The target, a DUF402 domain-containing protein from Clostridia incertae sedis: MKQVYRKDIRRAHWRRVTRRAFACADFEAPGLSGEVALLRMDEVREPLLVQDGKAGTCIADTGFFWLQVAPRARHWWLTAAIKPDGGIVQYYFDITLENDIRSGGGSSFLDLFLDVVLIPGGGVYTLDQDELDGALRAGEITPQQHALAVREAAALCRALPAREGELAAFCREWFERLRERLAPDA

The starting design, a 63-residue minibinder: SKEIEAKKQEYKDKGLKIARAYRKYGMLKEEAEEQLNKLKEEFKKKFGLTEEDDEFFNKLLIN

Predicted complex (target, then binder):
């Protein structure tokens, strides 16, 4: 699988954010461990809107945070988009072939194109099936990797509705802890 | 024909990659629009542009 599909926890290639602060930590929870990171967007060249209706929903702009949860031995990687007032806009799960977990902001994943989004108080949606299928047609993934992505996305869609409160509490705790570690905005 | 539709799909898959680069890999919107406009013009020259094909390309950056 091509290295262009590898994404790092620092989001070093994300050009829309022109000034930022970053903090990270290791985490352990029952049956799950890995790295968590908080990115504060101090200056953003252009906002990122996701279309879920006519108005669109902003998930990245100046003052926003992205809280990332990068688990070992799983096929998902969470990004929670957080408004300047601390409200969580969405939980975005990249489906991944591989999570490489390294302390100190060294973690990365290989993107498997399929994504699962949980909207607080709304619903759970799988996105980008056509991009996953296109990657298979182009020979960039194997049929086994395609099937893995579909299975893991379906498993998340089944599990998340009953666990939204648990997810929210986990993300709230780590947001507050990591926010205290960020460099002051200039 | 099936061969023509497969060739069209190759272009549409390239469009999907540009859209993903914009949404997820940090490509700026202006850069993505430029690349998609070039891709759409190549598609139009080679295959013509049906209403359905036009809609497909126009929606790529909206998600």
């Amino acid at each position: 699988m091509k290295q262009v599909y590898r994404k790092d926890i620092r989001r070093a290639h994300w050009r829309r954010v022109t000034r930022r602060a970053f903090a990270c930590a290791d985490f352990e929870a029952p049956g799950l461990s890995g790295e968590v990171a908080l990115l504060r967007m101090d200056e953003v060249r252009e906002p990122l809107l996701v279309q879920d209706g006519k108005a669109g929903t902003c998930i990245a702009d100046t003052g926003f945070f992205w809280l990332q949860v990068a688990p070992r031995a799983r096929h998902w990687w969470l990004t929670a988009a957080i408004k300047p007032d601390g409200g969580i806009v969405q939980y975005y799960f990249d489906i991944t072939l591989e999570n490489d977990i390294r302390s100190g902001g060294g973690s990365s994943f290989l993107d498997l194109f399929l994504d699962v989004v949980l909207i607080p108080g709304g619903g759970v949606y799988t996105l980008d099936q056509d991009e996953l299928d296109g990657a298979l047609r182009a020979g960039e993934i194997t049929p086994q990797q395609h099937a893995l992505a579909v299975r893991e996305a379906a498993a998340l869609c089944r599990a998340l509705p009953a666990r939204e409160g648990e997810l929210a509490a986990f993300c709230r705790e780590w947001f507050e802890r990591l926010r205290e570690r960020l460099a002051p905005d200039a | 024909s099936k061969e023509i539709e497969a060739k069209k799909q190759e272009y549409k898959d390239k469009g999907l990659k540009i859209a993903r680069a914009y949404r997820k890999y940090g490509m700026l919107k202006e850069e993505a629009e430029e690349q998609l406009n070039k891709l759409k013009e190549e598609f139009k020259k080679k295959f013509g542009l049906t209403e359905e094909d036009d809609e497909f390309f126009n929606k790529l950056l909206i998600n």

The site centered on an acidic patch of the target, formed by Asp94, Asp111, Asp115, Asp128 and Glu131. The binder's first helix lay across it, while the following loop and the start of the second helix met the target's Arg15, Arg16 and Arg45. All structures and binding changes described here were computed, not measured.

The first mutant, L28Y, replaced a loop leucine that rested against the target's Arg15, Arg16 and Arg45. Its predicted grip was looser than the starting design's. The tyrosine hydrogen-bonded to Arg45 but lost Arg16, so the ring may have fitted less well among the arginines.

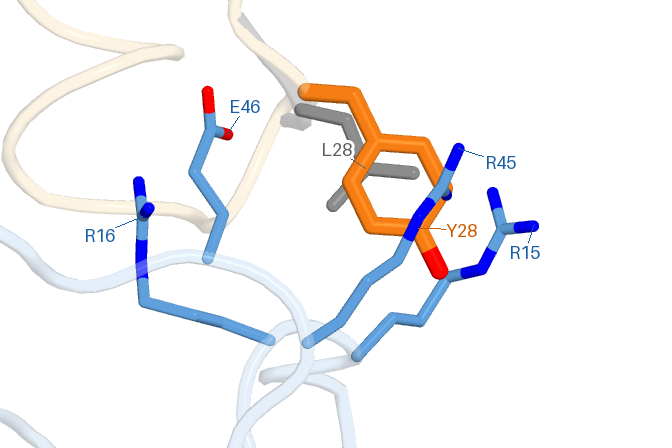
L28Y beside the target's Arg15, Arg16, Arg45 and Glu46, with the old side chain gray, the new one orange and target residues blue. Here and below, any dashes link polar atoms that lie close in one sampled model; some don't hold up in repeat predictions, and the text doesn't count them.

D13L and R20A came together in the first helix. Asp13 had paired with the target's Arg137, and Arg20 with its Asp111, Asp115, Asp128 and Glu131. The pair appeared to compromise modelled binding. Leu13 settled against the target's Gly134, and Ala20 only grazed Glu131. The lost salt bridges probably mattered, though neither substitution was tested alone.

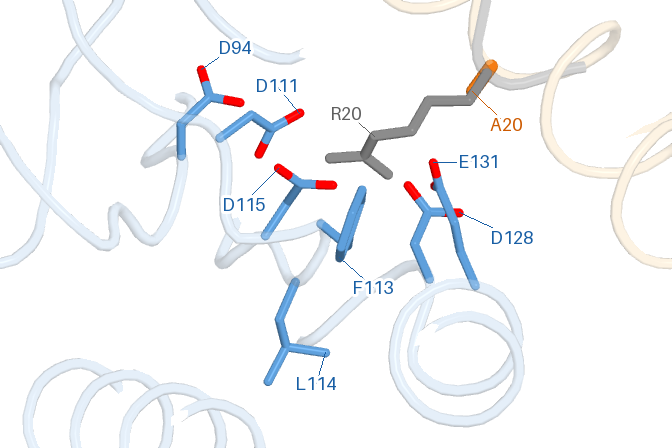
R20A with the target's Asp111, Phe113, Asp115, Asp128 and Glu131.

Next were L16I and K29Y. Leu16 had leaned on the target's Asp130 and Glu131, while Lys29 hydrogen-bonded through its backbone to the target's Glu46. This mutant behaved in the model as a severely compromised binder. It could not be placed reliably, leaving no contacts to interpret.

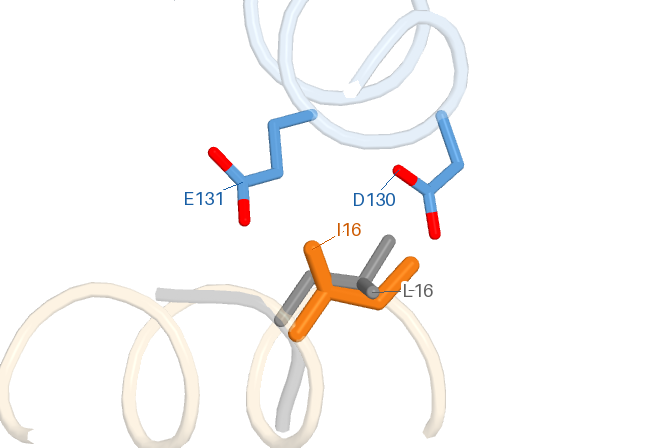
L16I with the target's Asp130 and Glu131.

E31P replaced a second-helix glutamate that formed a salt bridge with the target's Arg15. The computed verdict was reduced binding. Pro31 made no lasting contact, which suggested that the charge pair had been useful, although proline may also have disturbed the helix.

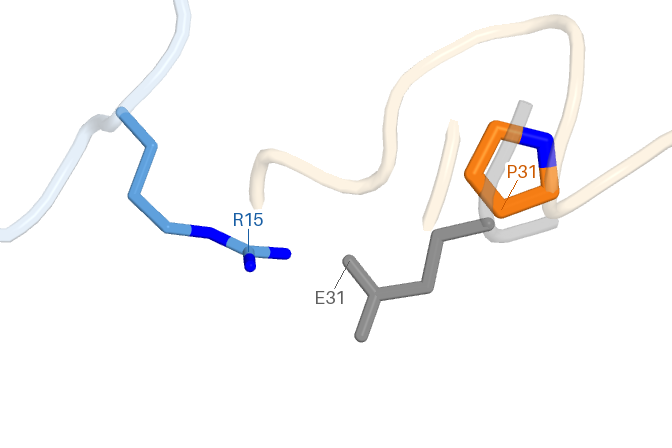
E31P with the target's Arg15.

K24R changed a first-helix lysine that bridged to the target's Asp94, Asp115 and Asp128, and both lay against and hydrogen-bonded to its Tyr92. The predicted effect was favorable, and this mutant became the running best. Arg24 kept Tyr92 and Asp128, traded the other two aspartates for Asp52, and added a backbone hydrogen bond to the target's Lys7. Its longer reach and broad guanidinium group probably spanned this pocket better.

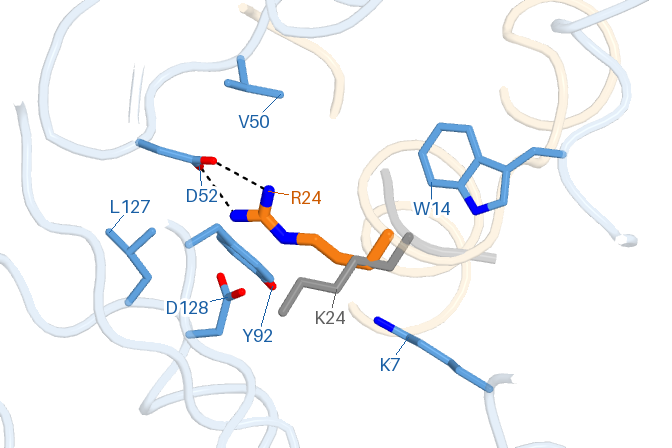
K24R with the target's Lys7, Asp52, Tyr92 and Asp128.

R24S then put a short polar side chain in place of that arginine, with its links to the target's Lys7, Asp52, Tyr92 and Asp128. Predicted binding worsened. Serine only brushed the target's Lys7, Arg11 and Tyr92, presumably lacking both the length and the charge to engage the aspartates.

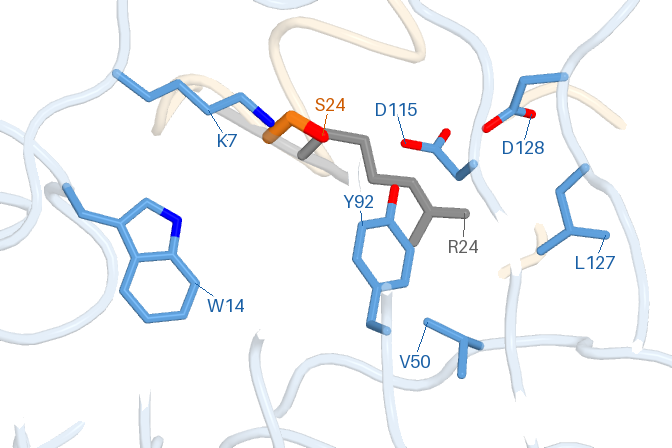
R24S with the target's Lys7, Tyr92 and Asp128.

G26I added a side chain in the binder's loop, where glycine had skimmed the target's His13, Trp14 and Arg15. The modelled grip was far looser, and no dependable arrangement emerged. There may have been no room for a side chain, or the turn may have needed backbone angles that glycine adopts most easily.

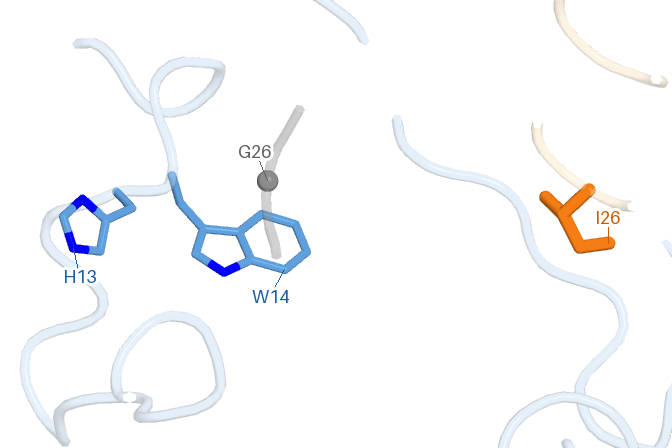
G26I laid onto the earlier design's pose, with the target's His13 and Trp14.

D13N and K17Q neutralized two first-helix residues that had paired with the target's Arg137 and Glu140, respectively. Together they appeared to damage predicted binding badly, and the binder's position became uncertain. Amides can hydrogen-bond but cannot form salt bridges, so one or both charges may have anchored this part of the helix.

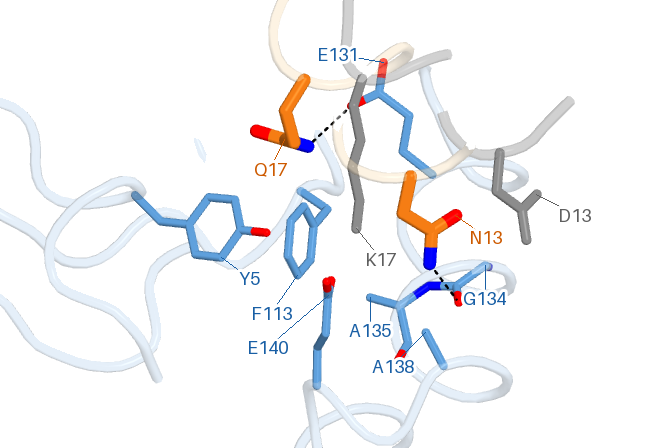
K17Q and D13N with the target's Glu131, Gly134, Ala138 and Glu140.

Q9L was combined with R24I. Gln9 had rested on the target's Arg137, and Arg24 had reached its Lys7, Asp52, Tyr92 and Asp128. The mutant was modelled as a much poorer binder than the running best. Leu9 still touched Arg137, whereas Ile24 kept only the packing against Tyr92. Losing the polar contacts at position 24 seemed the likelier cause, but the leucine could have contributed.

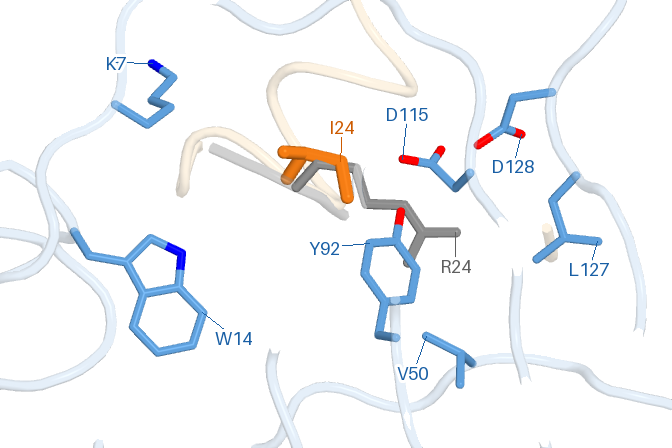
R24I with the target's Lys7, Tyr92 and Asp128.

Y25F removed the hydroxyl from a loop tyrosine that nestled against the target's Tyr5, Lys7 and Asp111 and hydrogen-bonded to the aspartate. The verdict was a large drop in predicted binding. The ring stayed against Tyr5 and Lys7 but lost Asp111 altogether, implying that this hydrogen bond was a key attachment.

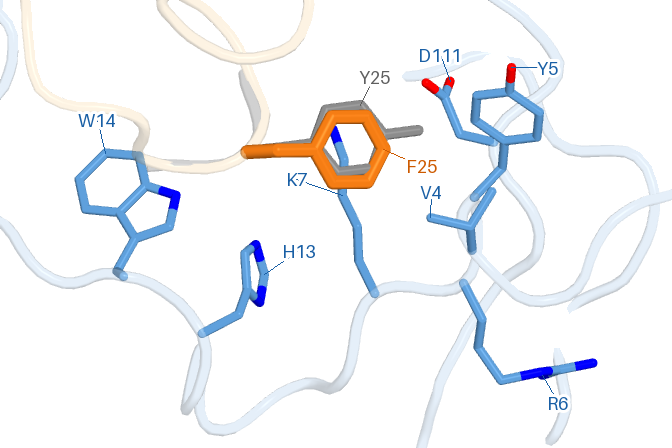
Y25F with the target's Tyr5, Lys7 and Asp111.

K17Y and G26W introduced two aromatic residues, one replacing the lysine paired with the target's Glu140, the other the glycine beside its His13, Trp14 and Arg15. The computed call was strongly unfavorable, with no trustworthy placement. Bulk at position 26 was a plausible culprit, given G26I, though the lysine's charge had gone too.

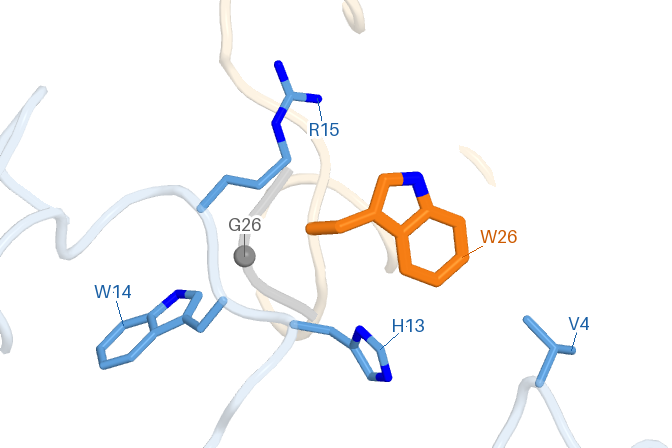
G26W with the target's Val4, His13, Trp14 and Arg15.

R23K altered a first-helix arginine that, in the running best, made only glancing contact with the target's Trp14 and Leu48. Binding worsened in the prediction. Yet Lys23 formed salt bridges with the target's Asp128 and Glu131, so the contacts did not explain the loss.

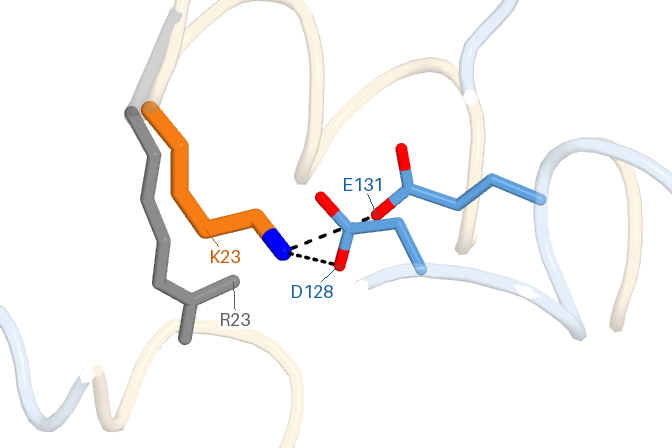
R23K with the target's Asp128 and Glu131.

L16R was paired with R20K. Leu16 had lain against the target's Asp130, while Arg20 by now engaged all five carboxylates of the acidic patch and hydrogen-bonded to the backbone of the target's Phe113. The expected grip was much weaker, and the model found no convincing complex. Lysine may have been unable to serve so many partners, or position 16 may have needed leucine's shape.

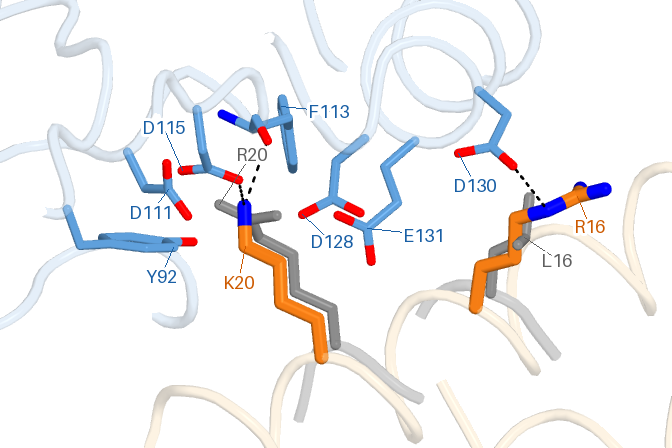
R20K and L16R with the target's Asp111, Phe113, Asp115, Asp128, Asp130 and Glu131.

R24P returned to the arginine that contacted the target's Lys7, Asp52, Tyr92 and Asp128. It appeared to undermine computed binding severely, leaving the binder without a well-defined position. Proline removed the charge and, having no amide hydrogen, probably also distorted the end of the helix.

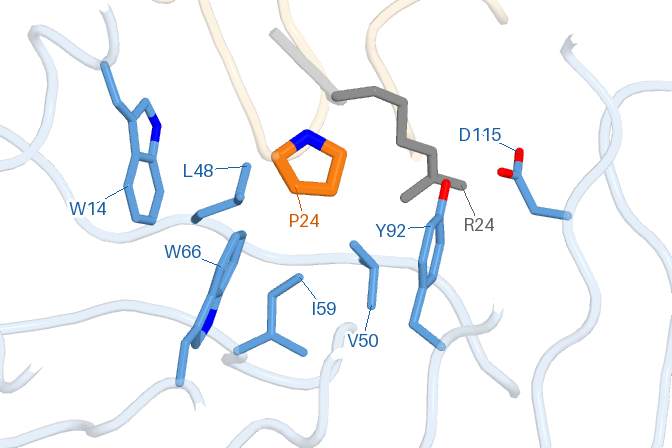
R24P with the target's Trp14, Leu48, Val50 and Tyr92.

K29R came with N63S, at the binder's C-terminus. Lys29 had a backbone hydrogen bond to the target's Glu46, and Asn63 touched the target's Leu49 and made a backbone hydrogen bond to its Gln51. The mutant behaved as an improved binder in the model, and both substitutions joined K24R in the running best. Arg29 and Ser63 made the same contacts as their predecessors, so the gain had no evident explanation and could not be assigned to either.

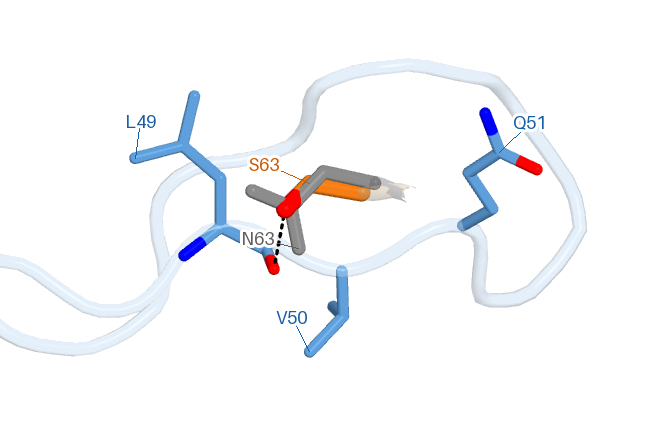
N63S with the target's Leu49, Val50 and Gln51.

L16I was made on its own, at the leucine resting on the target's Asp130 and Glu131. The verdict was sharply reduced predicted binding. Isoleucine touched the same two residues, so the contacts gave no reason, but its branch next to the backbone may have suited the helix less well. This substitution could therefore have accounted for much of the earlier loss with K29Y.

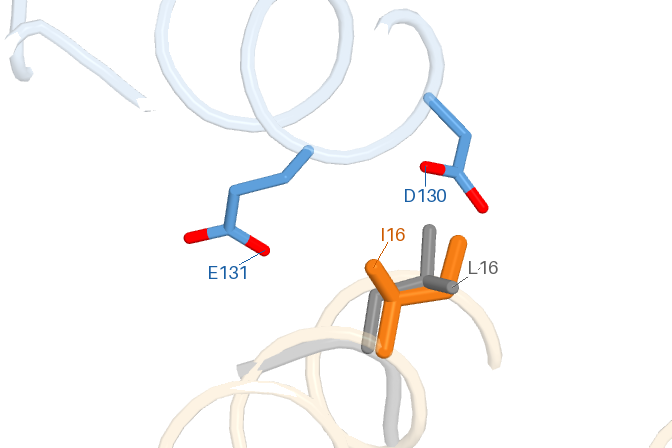
L16I with the target's Asp130 and Glu131.

The best design overall carried K24R, K29R and N63S. It had a confidently modelled interface and was predicted to bind far better than the starting design.

Its sequence: SKEIEAKKQEYKDKGLKIARAYRRYGMLREEAEEQLNKLKEEFKKKFGLTEEDDEFFNKLLIS

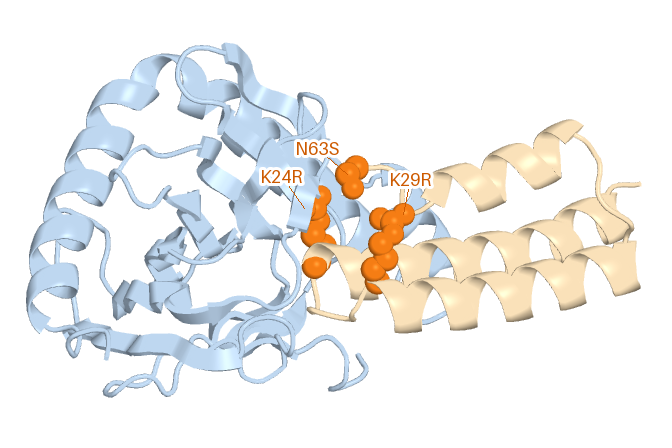
The whole final complex, with the target pale blue, the binder pale orange and the side chains that differ from the start as orange spheres.

The predictions favored a binder that reached into the target's acidic patch with long, positive side chains. Arginine was the best residue tried at position 24 and was preferred to lysine at 23. Arg20 made the most extensive salt bridges, though it was only ever changed alongside another residue. In the loop, the model favored tyrosine at 25, with its hydroxyl on the target's Asp111, glycine at 26 and leucine at 28. It also preferred leucine at 16 in the first helix.

Around the edges, the favored design matched charges, setting its Asp13, Lys17 and Glu31 against the target's Arg137, Glu140 and Arg15. Arg29 and Ser63 were supported only as a pair. The predictions argued against proline at 24 or 31, bulk at 26, neutralizing the paired charges, and assuming that a conservative substitution such as Y25F or L16I would be harmless.